# A nanobody against an HD/PDEase domain-containing protein

The starting design is a 125-residue nanobody that rests all three CDR loops on its target, an HD/PDEase domain-containing protein from Bacteria candidate phyla.

Target sequence: MKSLNQVKKEQFQIQRAIRFLIDCCLNREGDQKIANPKPVVMHSLRIGFDLLKRGYVKDIVIGAILHDVEEDAGVSIKEIEKRFGKKVAKIVEAVSYDPNIADNKERYLDTYKRIVKAGRDAIIVSVADHIDNADYYKYIKSKLTKKEVYEMWRVFFKIVASKISDESIYQELKTKMKKL

Starting nanobody: QVQLQESGGGLVQAGGSLRLSCTTSGFLFRGSAISWFRQAPGEEREFVGAIFVRGTSADYADSVEGRFTISRDNAKNTFYLQMNSLKTEDTAVYYCARIYRGKFFYRDPEFVDVWGQGTQVTVSS

All structures here are computed, and the effect of each replacement is inferred from the modelled interface rather than measured. Numbering runs sequentially along each chain, not by an antibody scheme.

The nanobody's Arg54, Arg101 and Lys103 form salt bridges with an acidic target patch comprising Asp68, Glu70, Glu71 and Asp72. CDR2 also covers the target's Tyr97–Asn100 loop, while CDR3 phenylalanines lie against target Tyr108, Ile140 and Thr145. Each candidate is made from the working design, the best one so far.

## Around the acidic patch and the Tyr97 loop

The first candidate is Phe27Tyr/Lys103Gly. Phe27 grazes target Arg28, while Lys103 pairs with target Glu71, lies against Tyr97 and hydrogen-bonds through its backbone to Arg107. Next to the working design, this variant is predicted to bind about equally well, and it is not kept. The pose shifts: Tyr27 brushes target Glu29, Gly103's backbone bonds to target Asn104, and binder Arg30 gains a salt bridge to target Glu70, perhaps offsetting the lost one.

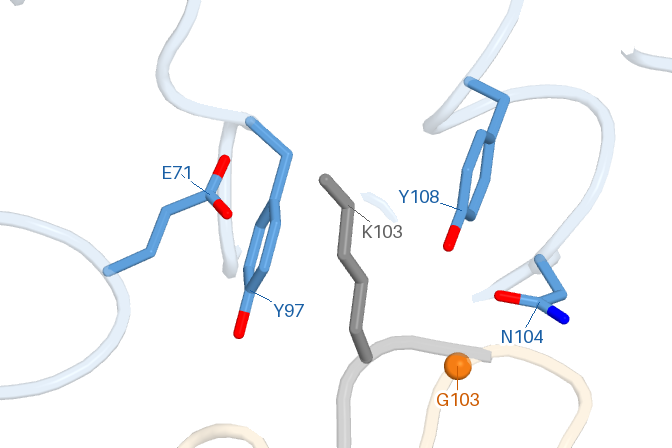
Lys103Gly, with the old side chain gray, the new residue orange, and target Glu71, Tyr97, Asn104 and Tyr108 blue. In every panel, a dashed line is a polar contact in that particular model; the text follows the consensus of the predictions, so the two can differ.

Arg54Lys changes a residue that pairs with target Glu70 and rests against Glu71 and Pro99. With lysine in place, the binder is predicted to underperform the working design. Lysine keeps the salt bridge but leans on target Tyr97 instead of Glu71, suggesting that charge alone does not reproduce the fit of arginine's broad guanidinium group.

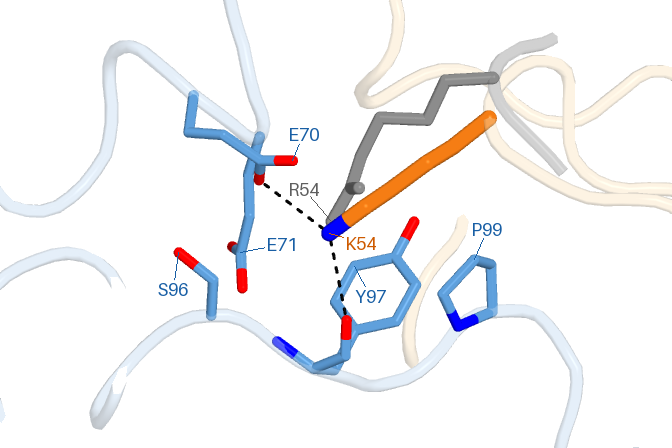
Arg54Lys beside target Glu70, Glu71, Tyr97 and Pro99.

Asp59Leu/Tyr100Arg replaces an aspartate skimming target Ala102 and a tyrosine lying on target Gly30 and Asp31. The modelled interface becomes neither appreciably stronger nor weaker, so the working design stands. Leu59 meets target Asn104 and Arg100 pairs with target Glu29, but CDR2 loses contacts along the Tyr97 loop, possibly cancelling those gains.

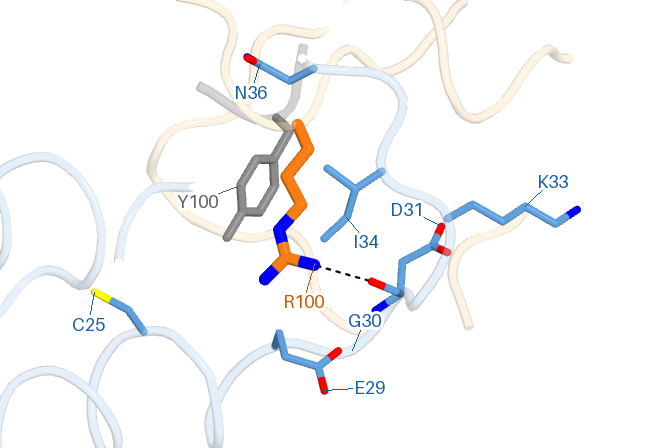
Tyr100Arg near target Glu29, Gly30, Asp31 and Ile34.

Phe52Asp/Arg54Asp replaces both the ring against target Tyr97, Pro99 and Arg107 and the arginine paired with Glu70. In this binder, the combination sharply reduces predicted binding. No reliable pose emerges, but stripping out hydrophobic packing while bringing carboxylates toward an acidic patch is a plausible cause.

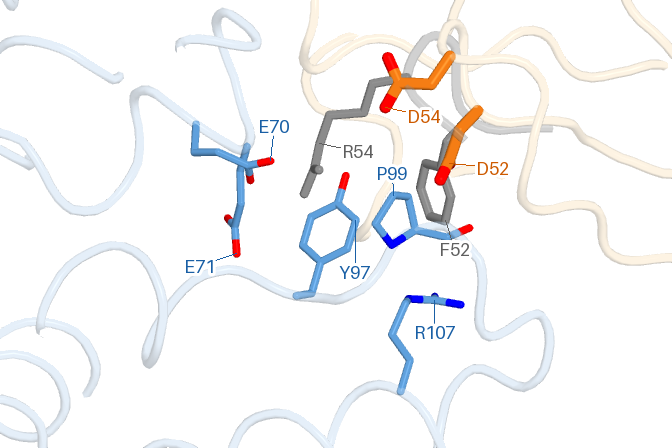
Phe52Asp/Arg54Asp laid onto the earlier pose, with target Glu70, Glu71, Tyr97, Pro99 and Arg107.

Arg54Ser shortens the side chain that spans target Glu70, Glu71 and Pro99. Predicted binding goes down. Serine only brushes target Pro99 and Asn100; binder Arg30 takes over the Glu70 salt bridge, and Gly31 moves its backbone bond from target Asp72 to Glu71. That rearrangement apparently fails to make up for the lost packing.

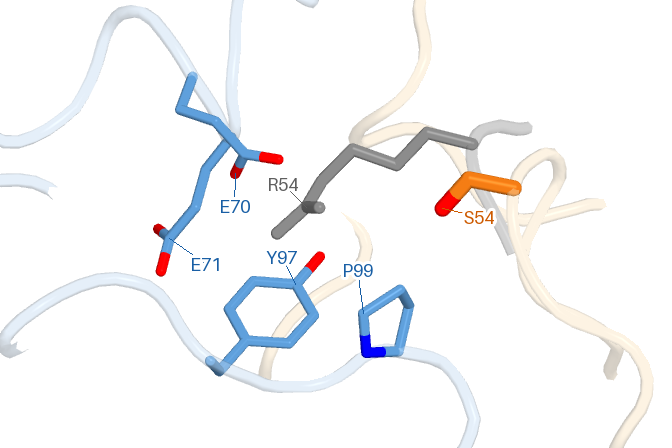
Arg54Ser with target Glu70, Glu71, Tyr97 and Pro99.

Phe52Leu puts an aliphatic group where the ring meets target Tyr97, Pro99 and Arg107. The variant is expected to bind about as well as the working design, which keeps phenylalanine. Leucine touches the same residues, so hydrophobic bulk probably matters more here than aromaticity.

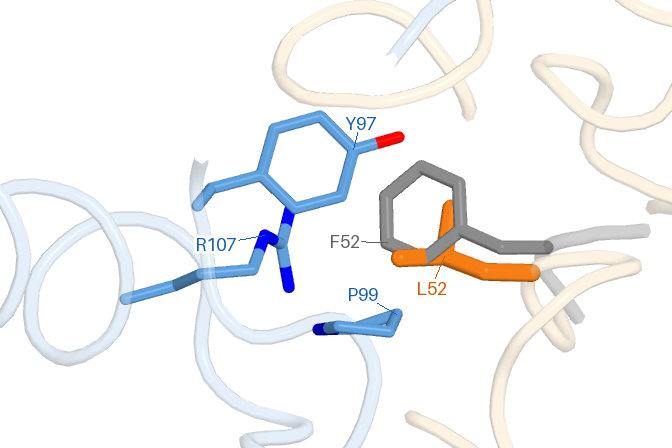
Phe52Leu against target Tyr97, Pro99 and Arg107.

## The Tyr108 surface and the CDR1 edge

Arg54Asn/Phe104Tyr alters the partner of target Glu70 and the ring on target Tyr108. With both in place, the binder roughly matches the working design in predicted binding, and neither is adopted. Asn54 lacks the salt bridge but still rests on target Pro99, while Tyr104 hydrogen-bonds to target Asn133 and contacts Tyr137 and Val149. One replacement may be compensating for the other.

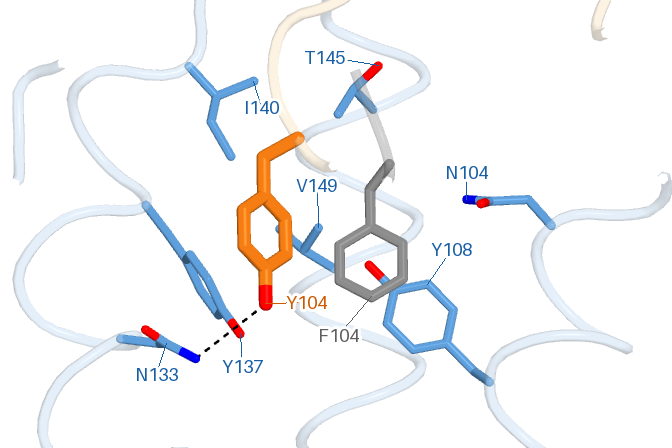
Phe104Tyr among target Tyr108, Asn133, Tyr137 and Val149.

Gly31Ser/Phe104Tyr combines the same ring change with replacement of a glycine bonded backbone to backbone with target Asp72. The predicted interface becomes weaker. Ser31 touches Asp72 without that bond, Tyr104 meets target Val149 without bonding to Asn133, and CDR2 loses contacts. A side chain at position 31 may disturb the close backbone approach, though serine is not tested alone.

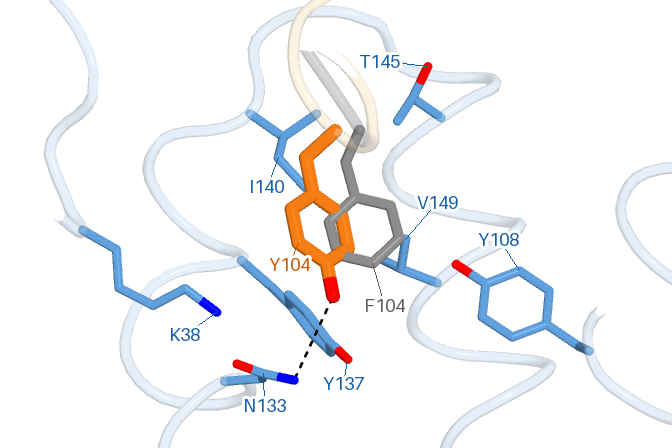
Phe104Tyr, with the old binder laid onto the new pose, near target Tyr108, Asn133, Tyr137 and Val149.

Phe29Lys/Arg98Ser removes a ring lying on target Asp72 and Ala73 and an arginine just within reach of target Glu29. The pair boosts predicted binding and enters the working design. Neither new residue holds a steady target contact, but binder Arg101 and Asp113 gain hydrogen bonds to the target backbone at Lys38 and Ala35, respectively. The benefit may be indirect, through how CDR3 settles, and cannot be assigned to either replacement.

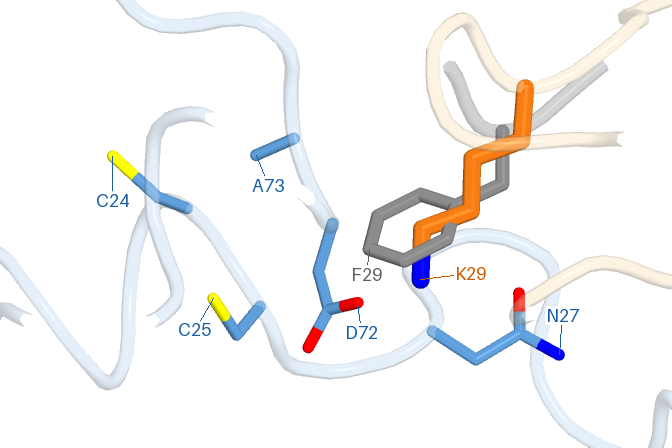
Phe29Lys near target Cys24, Cys25, Asn27, Asp72 and Ala73.

## The aromatic contacts and neighbouring CDR3 positions

In Phe27Thr/Phe111Arg, the first ring has no lasting target contact, while the second now lies across target Ala35, Asn36, Pro37 and Ile140. Computed binding falls. Thr27 remains free, and Arg111 hydrogen-bonds to target Ala35 and Asn36 but leaves Ile140. Binder Arg101 also loses contacts with target Lys38 and Asp72. The new polar bonds may be a poor exchange for nonpolar packing.

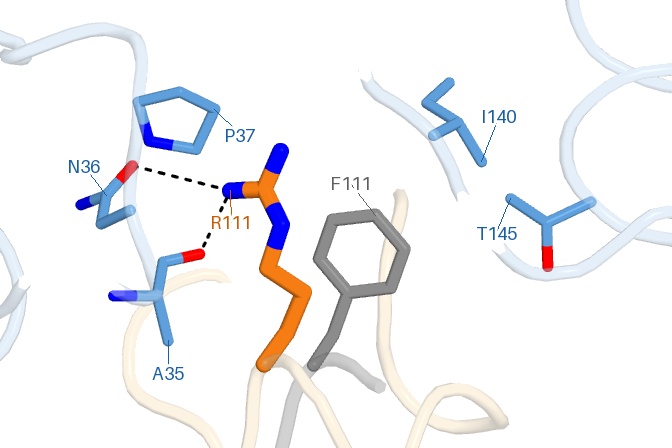
Phe111Arg beside target Ala35, Asn36, Pro37 and Ile140.

Phe104Gln substitutes an amide for the ring now touching target Tyr108 and Val149. Next to the working design, this variant is predicted to bind far worse, and it cannot be placed with confidence. As a lone replacement, it singles out position 104, where a large hydrophobic face is probably needed.

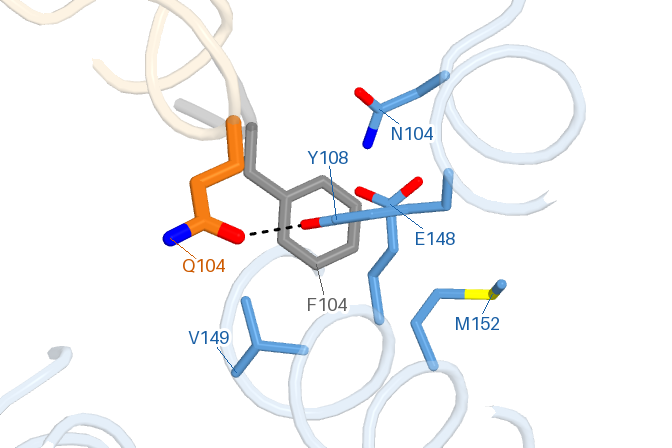
Phe104Gln with target Asn104, Tyr108, Val149 and Met152.

Phe52Val/Phe105Asn changes the ring on target Tyr97, Pro99 and Arg107 and another on Ile140 and Thr145. With these in place, the binder is expected to fall far short of the working design. There is no dependable pose to inspect. Valine may be too short, asparagine too polar, or both.

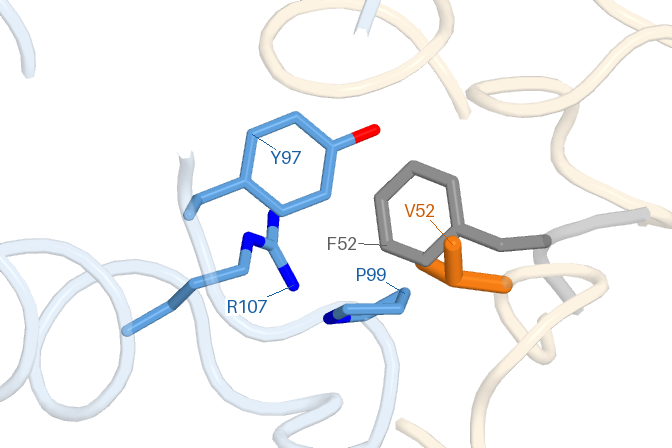
Phe52Val with target Tyr97, Pro99 and Arg107.

Gly102Ala adds a methyl group at a CDR3 position with no persistent target contact. The modelled interface becomes stronger, and alanine is carried forward. It makes no steady contact either, but Phe104's backbone now bonds to target Asn104 and Phe105 reaches target Val149. Alanine allows fewer backbone conformations than glycine, so it may steady the loop that presents these rings.

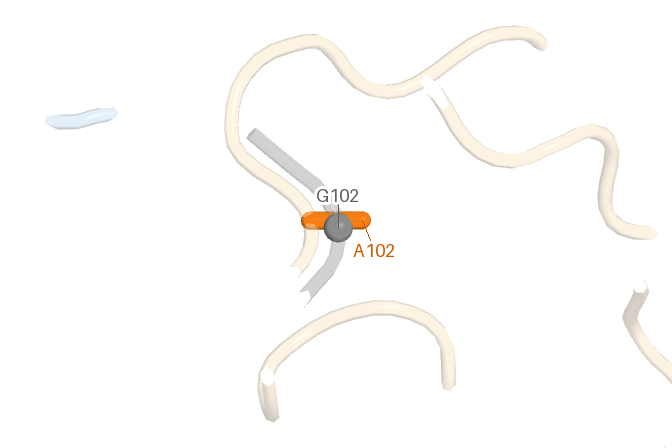
Gly102Ala in the binder, with no target residue close enough to draw.

Tyr100Ala/Phe104Trp shrinks one aromatic residue and enlarges another. Tyr100 currently touches target Ile34 and Asp72, bonding to the latter's backbone, while Phe104 lies against target Asn104, Arg107 and Tyr108. Predicted binding goes up, and both replacements join the working design. Ala100 only grazes Ile34, whereas Trp104 keeps the backbone bond to target Asn104 and spans Tyr108, Val149 and Met152. Binder Phe27 and Lys29 also meet target Glu29, the lysine through a salt bridge. Broader coverage by the indole and room freed by alanine could both contribute.

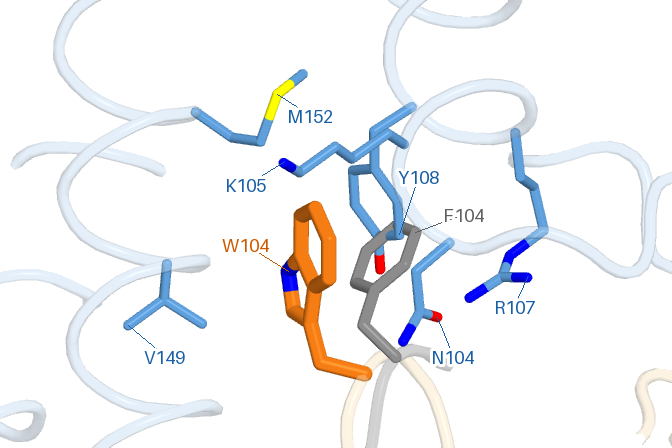
Phe104Trp against target Asn104, Tyr108, Val149 and Met152.

Trp104Val/Tyr106Gln replaces that indole along with a tyrosine that rests on target Asn104 and bonds to the backbone of target Ala102. The variant is predicted to bind much worse than the working design and yields no trustworthy pose. Lost aromatic packing at position 104 would agree with the Phe104Gln result, although removing Tyr106 may also matter.

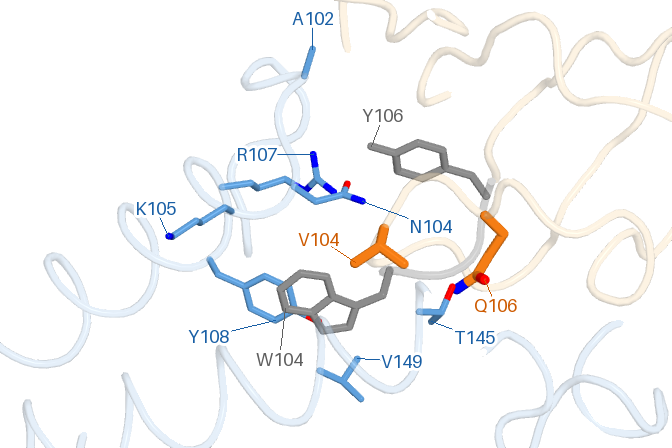
Trp104Val/Tyr106Gln near target Ala102, Asn104, Tyr108 and Val149.

## The interface as a whole

The best design overall carries Phe29Lys/Arg98Ser/Tyr100Ala/Gly102Ala/Phe104Trp. It has a confidently modelled interface and is predicted to bind far better than the starting nanobody.

Final nanobody: QVQLQESGGGLVQAGGSLRLSCTTSGFLKRGSAISWFRQAPGEEREFVGAIFVRGTSADYADSVEGRFTISRDNAKNTFYLQMNSLKTEDTAVYYCASIARAKWFYRDPEFVDVWGQGTQVTVSS

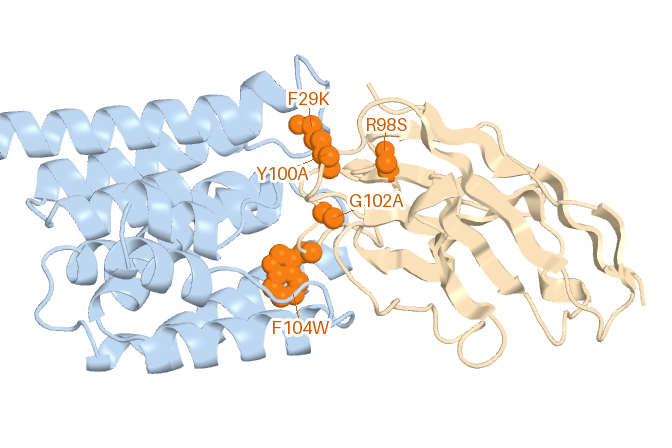
The final complex, with the target pale blue, the binder pale orange and the changed side chains as orange spheres.

The predictions favor a large aromatic residue at binder position 104, with tryptophan covering target Tyr108, Val149 and Met152. They support hydrophobic bulk at 52, either phenylalanine or leucine, and, less directly, keeping Phe105 and Phe111 against target Ile140. Alanine is preferred to glycine at 102, while Lys29, Ser98 and Ala100 are supported only as members of their pairs.

Facing the acidic patch, the favored design keeps Arg54, Arg101 and Lys103, with Gly31 bonded to the target backbone. Arg101 is never varied, and Arg54 and Lys103 can each be lost in a paired replacement without clear predicted cost, so not every salt bridge looks essential. The changes to avoid are lysine or serine alone at 54, aspartates together at 52 and 54, and, above all, trading the CDR3 rings for small or strongly polar side chains.